Designing a nanobody against a VRR-NUC domain-containing protein

The binder covered a mostly helical surface on a VRR-NUC domain-containing protein from Pseudomonadota. There, the target's N-terminal helix and parts of later helices presented hydrophobic side chains among polar ones, with the end of the chain nearby.

Target sequence: MENIVKLIEQTAVPGTVIPKPKARGDFIVKGWGRRRGERALVYKIPNHNDERKPYEKGITESEWVAAHNRLNEAGDVTREWFRCALTQCNAEGSCNFTTIGGVFELLGAARYAERGTYVKV

Starting nanobody sequence: QVQLQESGGGLVQPGGSLRLSCSASGSIYRIFLMGWYRQALGKQRELVANILSNGNTSYIDSVKGRFTISRDNAKNMVYLQMNSLKPEDTAVYFCNAFVDINPDRFDLEEYWGQGTQVTVSS

Computed backbone of the complex, before any changes:
């Protein structure tokens, strides 16, 4: 298991509030589940139509590794990169981009710099 | 090269207290996560507590209210204050850290200390 996945698993525990730049309501880690044939970090999204039935999205281990590699190699993660590099993740939900950025902010590895961009700290 | 060094273990009576310390030294740019794990004889190593650089903490249920993790980012130190100790807390306690050793690259590495024995017995 890659070190970035171990770090995320130990820090983004169930109940963790994920930082979001413009969220209404809390995006909250549910735990580890499965998406796209892999283990994935699953989180809950506010459902304004029924608060008892939050939406759920997930980011896979390989998607976390790719985002870590992007941050390491380029110094940022951008929405343009996310749409092109993590197409299945984006297809599940475009909010997965800001979840990646928000978890990296939780870790202290990145910060929200501007719309569509998190930069390495 | 990063080294983690624990201290503060020992023998204590039930209900007593101990404070564990861990220092991280070497080529360190920053530390993302520091934590304490423990391994009792014949059991698997288990998480006790973690602390992020921003001070956010997490604990396993069996130690909540009795143990407090803290860190000093300037000194690269993590501490575990253990109060109301029980025989069930007897274990080797290991310091763990996820470290960025390179300001030019995001090189994430995991390190472990050698452990310090905590024994709680009458």
């Amino acid at each position: 298991m890659e070190n970035i996945v171990k770090l995320i698993e130990q820090t983004a525990v169930p109940g963790t509030v994920i930082p979001k730049p413009k969220a209404r309501g809390d995006f909250i880690v549910k735990g580890w589940g499965r998406r796209r044939g892999e283990r994935a970090l699953v989180y809950k999204i506010p459902n304004h139509n029924d608060e008892r039935k939050p939406y759920e999205k997930g980011i896979t281990e390989s998607e976390w590794v790719a985002a870590h590699n992007r941050l390491n190699e380029a110094g940022d993660v951008t929405r343009e990169w996310f749409r092109c590099a993590l197409t299945q993740c984006n297809a599940e939900g475009s909010c997965n981009f800001t979840t990646i950025g928000g978890v990296f902010e939780l870790l202290g590895a990145a910060r929200y710099a501007e719309r569509g961009t998190y930069v390495k700290v | 090269q990063v080294q983690l060094q624990e201290s503060g273990g020992g023998l204590v009576q039930p209900g007593g207290s101990l404070r564990l310390s861990c220092s991280a030294s070497g080529s360190i740019y920053r530390i993302f996560l520091m934590g304490w794990y423990r391994q009792a004889l014949g059991k698997q190593r288990e998480l006790v507590a973690n602390i992020l650089s921003n001070g956010n903490t997490s604990y396993i249920d069996s130690v909540k209210g009795r143990f407090t993790i803290s860190r000093d980012n300037a000194k690269n130190m993590v501490y575990l204050q253990m109060n109301s100790l029980k025989p069930e807390d007897t274990a080797v306690y290991f310091c763990n850290a996820f470290v960025d050793i390179n300001p030019d690259r995001f090189d994430l590495e995991e390190y472990w200390g050698q452990g310090t024995q905590v024994t709680v017995s009458s």

Residues are numbered sequentially along each chain, not by an antibody scheme. Every structure and binding effect described here was computed rather than measured.

At the start, the binder's CDR1 loop placed F32 and L33 against target L7. In CDR2, binder N50 hydrogen-bonded to the backbone of target Q10, and binder L52 met target T11. CDR3 laid F98 and L108 along the target's first helix, set F106 against target H68, L71, N72 and A109, and paired E110 with target K6 in a salt bridge. Each step made substitutions in the parent, meaning the best binder design up to that point.

1. S58->N changed a CDR2 serine that had no lasting contact with the target. In the S58->N variant, predicted recognition of the target was improved over the parent. N58 hydrogen-bonded to the backbone of target Q10 and rested against V13, while binder F106 picked up target I4. The longer amide side chain probably spanned a gap that serine could not. This variant became the parent.

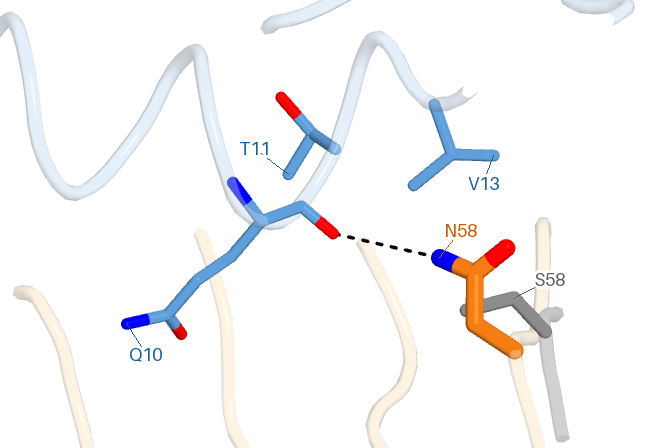
S58->N beside target Q10, T11 and V13, with the old side chain gray, the new one orange and target residues blue. Only one of the repeated predictions is pictured each time, with dashes for its possible hydrogen bonds; the description keeps to bonds found in a majority of the models.

2. F32->V + D104->R replaced a CDR1 ring lying against target L7 and A109, and a CDR3 aspartate that grazed target K120. The pair made predicted binding stronger and was carried forward. V32 met target L7 and L107, while R104 still only grazed K120. Binder Y29 took over from R30 in bonding to the backbone of target V121, binder D100 gained a salt bridge with target K120, and binder F106 stopped leaning on target N72. Valine may have fitted better between the leucines, but neither substitution was tested alone.

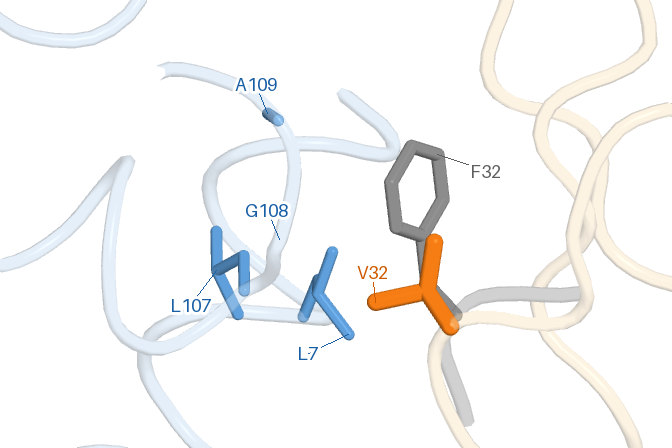
F32->V beside target L7, L107, G108 and A109.

3. F106->Y added a hydroxyl to a CDR3 residue that touched target I4, H68, L71, A109 and K120 and hydrogen-bonded through its backbone to H68 and N72. By prediction, this probably left the binder holding the target far less tightly, and the parent was kept. No reliable pose emerged. The ring's largely nonpolar surroundings may have offered the hydroxyl neither room nor a partner.

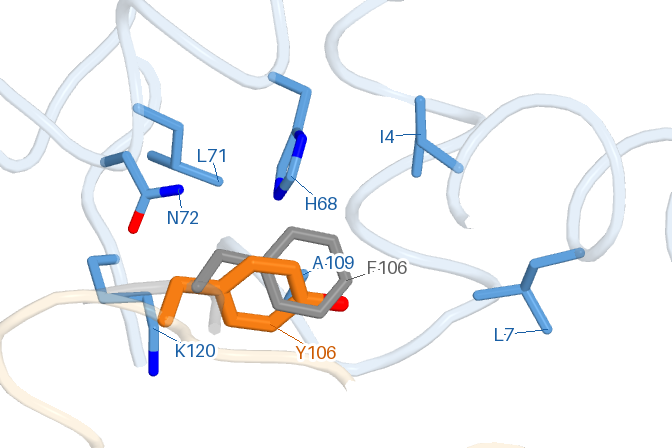
F106->Y laid onto the parent's pose, among target I4, H68, L71, N72 and A109.

4. V32->I + L33->Y + D107->Y altered a valine touching target L7 and L107, a leucine touching target L7 and T11, and a CDR3 aspartate brushing target N72. Per the model, the combination probably lowered affinity, and it was dropped. I32 kept only L107, Y33 added Q10, and Y107 remained marginal. Larger CDR1 side chains may have crowded the helix, though their effects could not be separated.

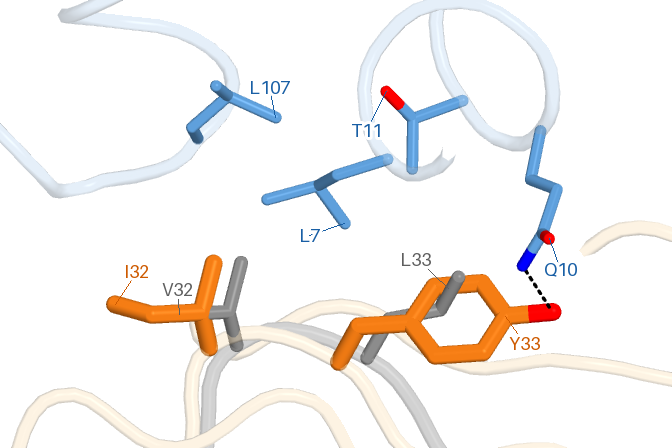
L33->Y + V32->I near target L7, Q10, T11 and L107.

5. R30->I removed a CDR1 charge that only skimmed target G108. Modeling suggested that, upon R30->I, the binder roughly retained its affinity. I30 made no persistent contact, so the arginine had apparently contributed little in this parent, which stayed in place.

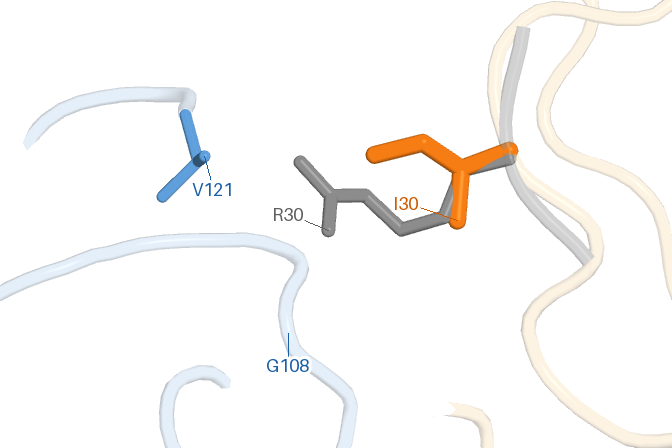
R30->I near target G108 and V121.

6. V32->A + L33->T + F98->Q changed the CDR1 pair covering target L7, T11 and L107, and the CDR3 ring lying across target N3, K6, L7 and Q10. In this variant, predicted recognition was far poorer than in the parent, which was retained. The binder could not be placed with confidence. Smaller or more polar side chains presumably stripped the hydrophobic cover from target L7.

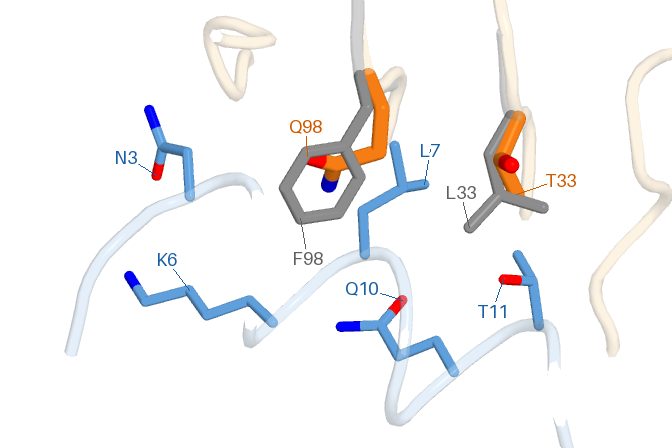
F98->Q + L33->T laid onto the parent's pose, with target N3, K6, L7, Q10 and T11.

7. L33->H + R104->E exchanged the leucine on target L7 and T11 and reversed a charge at the fringe of target K120. The pair made computed binding much weaker and was discarded. H33 touched L7 and Q10 but not T11, and E104 merely brushed target N72 and K120. Binder V32 lost its leucine contacts and Y29 its hydrogen bond, although the backbone of binder R105 gained one to K120. A polar ring at position 33 may have unsettled the neighboring packing.

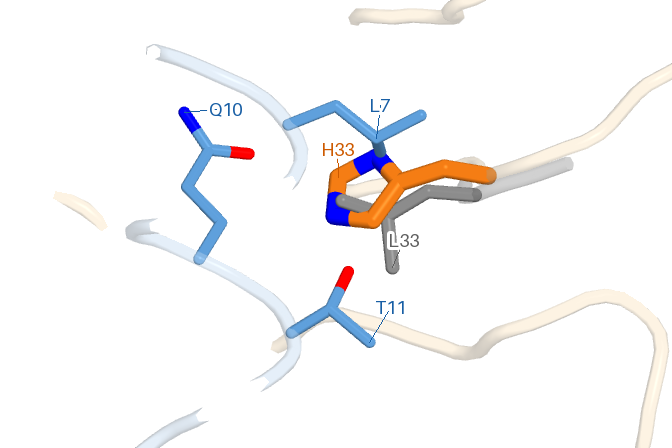
L33->H beside target L7, Q10 and T11.

8. Y29->F + F98->D removed the hydroxyl from a CDR1 tyrosine bonded to target V121 and replaced the ring over target N3, K6, L7 and Q10 with an acid. The modeled binder probably held the target much less tightly, so the parent stood. No trustworthy pose was found. Burying a carboxylate against L7 would be costly, though this step alone could not assign the blame.

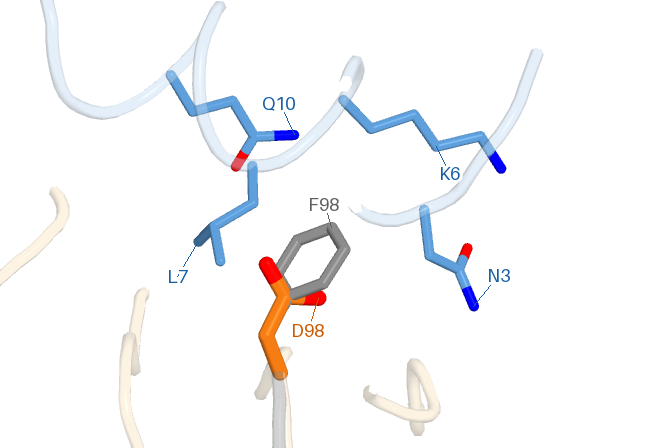
F98->D laid onto the parent's pose, with target N3, K6, L7 and Q10.

9. F98->L put a smaller hydrophobic residue in place of that same ring on target N3, K6, L7 and Q10. Per the model, it probably lowered affinity sharply, and it was not kept. L98 reached only L7. Binder F106 gained target L7, but binder V32 lost target L107, and the polar links from binder Y29 and D100 disappeared. Hydrophobicity alone seemed insufficient: position 98 apparently needed a broad ring to span successive helical turns.

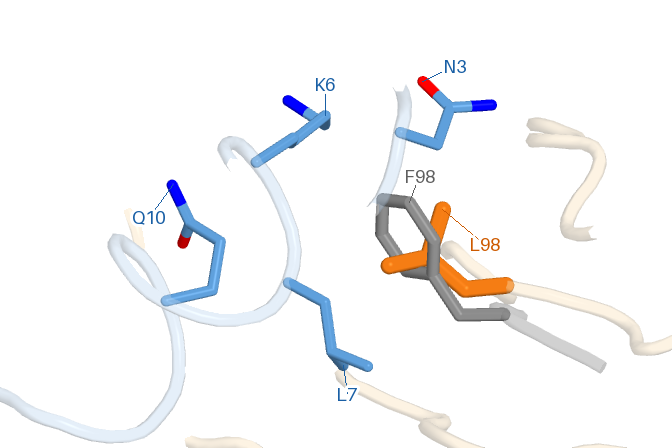
F98->L against target N3, K6, L7 and Q10.

10. L108->S shortened a CDR3 residue nestled against target N3, I4 and L7, its backbone bonded to N3. Modeling suggested that the binder lost much of its affinity, and the parent remained. S108 kept only the backbone bond. The pose shifted, binder F106 left target L71, and the links from binder Y29 and D100 broke. The leucine's nonpolar bulk had probably helped seat the whole loop.

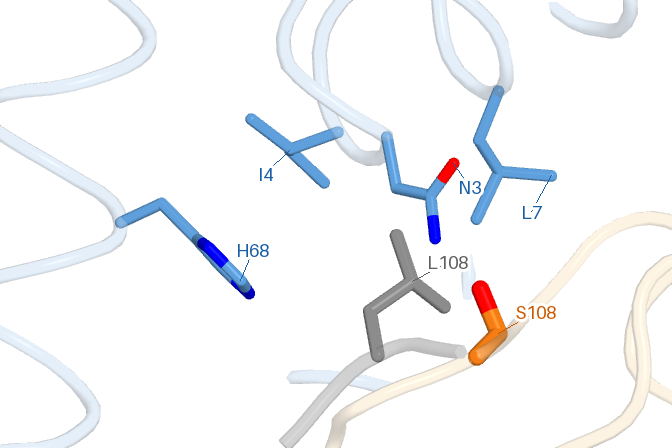
L108->S near target N3, I4, L7 and H68.

11. N102->S + F106->I changed a CDR3 asparagine grazing target K120 and the ring among target I4, H68, L71, A109 and K120. Predicted recognition in this variant was far poorer than in the parent, and it was set aside. S102 had no stable contact, and I106 touched only target N72, without the backbone bonds. Binder L108 lost target L7, and binder Y29 and D100 lost their links. Branched isoleucine likely could not fill the space of a flat ring, although it was not tested alone.

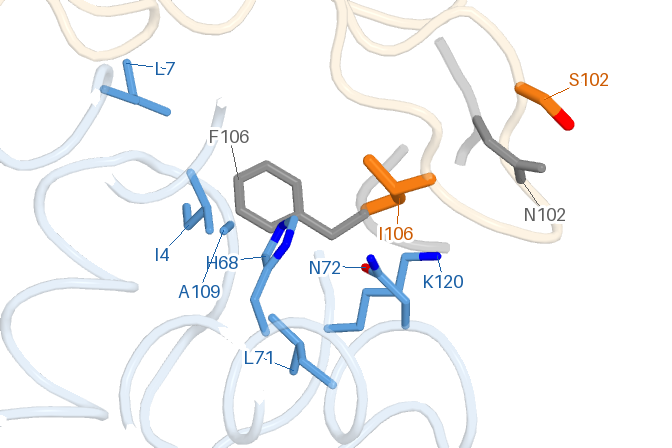
F106->I + N102->S among target I4, H68, L71, N72 and K120.

12. L33->N + R105->W + E109->D replaced the leucine on target L7 and T11, a CDR3 arginine resting on target N72, and a glutamate skimming target N3. Together they made predicted binding much weaker, and none was kept. With no dependable pose, contacts could not explain the result, though another loss of nonpolar surface at position 33 was a plausible contributor.

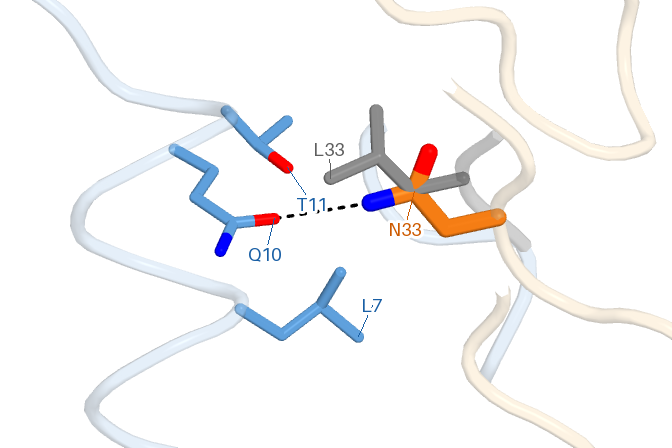
L33->N beside target L7, Q10 and T11.

13. L52->N put an amide where a CDR2 leucine lay against target T11 and L107. By prediction, this probably left the binder holding the target less tightly, so the leucine stayed. N52 traded that packing for a hydrogen bond to the backbone of target L106. Binder L33 lost T11 and binder Y29 lost its bond, while binder F106 gained target L7. The new hydrogen bond apparently did not repay the lost packing.

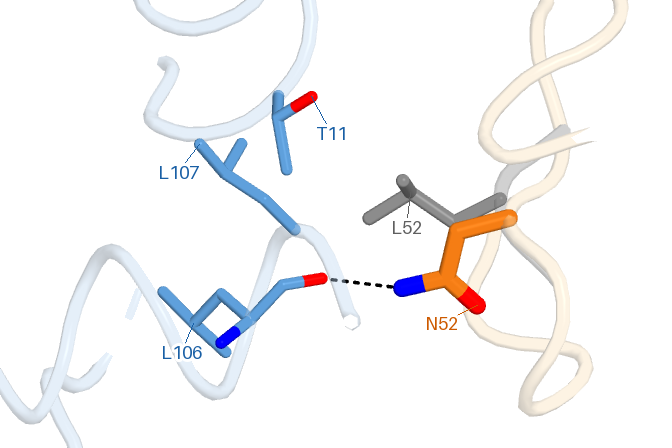
L52->N near target T11, L106 and L107.

14. L52->F + N56->H enlarged the same leucine on target T11 and L107, along with a CDR2 asparagine lightly touching target L106. Per the model, the pair probably lowered affinity greatly, and the parent was unchanged. The binder's placement was uncertain. Either ring may have been too bulky for this edge of the site.

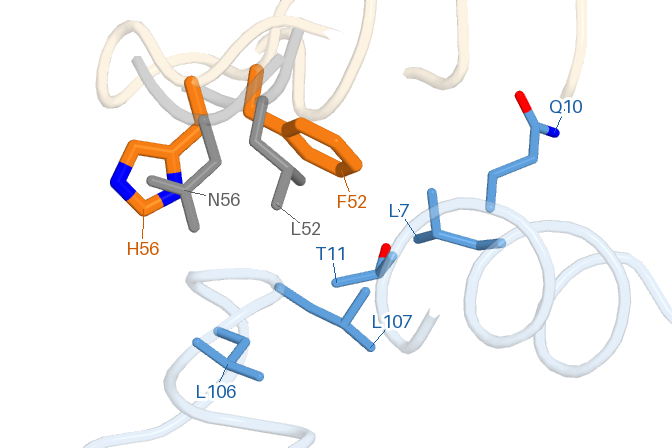
L52->F + N56->H near target L7, Q10, T11, L106 and L107.

15. N50->T + R105->S + F106->I altered the asparagine bonded to the backbone of target Q10, the arginine on target N72, and the ring beside target H68 and L71. Modeling suggested that the binder lost a great deal of affinity, and the variant was dropped. No convincing pose resulted. F106->I, shared with step 11, was a reasonable suspect, but the other substitutions also replaced interface residues.

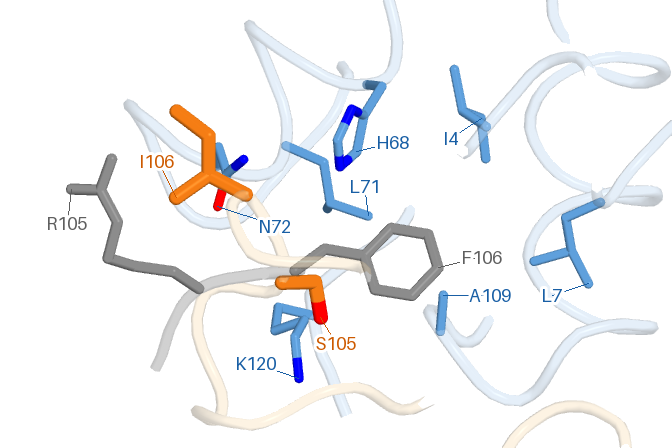
F106->I + R105->S laid onto the parent's pose, with target H68, L71, N72 and A109.

16. Y29->F, now alone, changed the tyrosine that leaned on target V121 and bonded to its backbone. In this variant, predicted recognition was about equal to that of the parent, which was kept. F29 only grazed target K120 and V121. The hydrogen bond thus seemed dispensable, pointing to F98->D as the main cause of the loss in step 8.

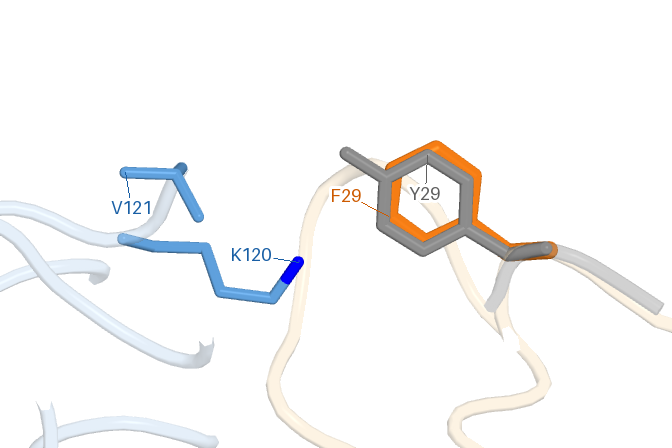
Y29->F beside target K120 and V121.

17. S53->R + F98->W + L108->I changed a CDR2 serine brushing target L107, the ring across target N3, K6, L7 and Q10, and the leucine on target N3, I4 and L7. The combination made predicted binding stronger and became the parent. R53 made no lasting contact, I108 preserved the leucine's contacts, and W98 kept the ring's footprint while adding a hydrogen bond to Q10. Binder R30 replaced Y29 in bonding to target V121, though close to the like charge of target K120. Binder D100 lost its salt bridge, and binder F106 exchanged packing on target H68 for L7. Tryptophan's broad ring and NH donor offered a plausible explanation, but no variant isolated it.

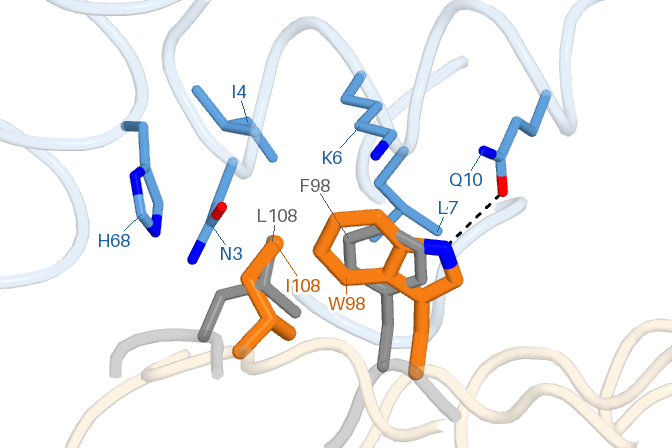
F98->W + L108->I against target N3, I4, K6, L7, Q10 and H68.

The best design overall carried F32->V + S53->R + S58->N + F98->W + D104->R + L108->I. It had a confidently modeled interface and was predicted to bind far better than the starting nanobody.

Final sequence: QVQLQESGGGLVQPGGSLRLSCSASGSIYRIVLMGWYRQALGKQRELVANILRNGNTNYIDSVKGRFTISRDNAKNMVYLQMNSLKPEDTAVYFCNAWVDINPRRFDIEEYWGQGTQVTVSS

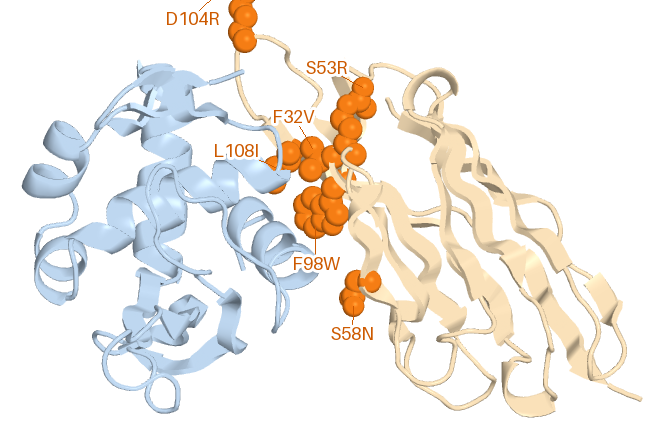
The whole final complex, with the target pale blue, the binder pale orange and side chains that differ from the start as orange spheres.

The predictions favored a binder that enclosed target L7 and its neighbors with closely fitting hydrophobic side chains. In CDR3, that meant a large aromatic at 98, phenylalanine at 106, and leucine or isoleucine at 108. Leucine was favored at binder position 52, as were valine at 32 and leucine at 33, although the CDR1 evidence came only from combined substitutions. Asparagine at 58 extended the interface toward target V13, while binder positions 29 and 30 each tolerated a substitution. The predictions argued against small or polar replacements in the hydrophobic center, a hydroxyl on the ring at 106, and giving up packing to gain a hydrogen bond.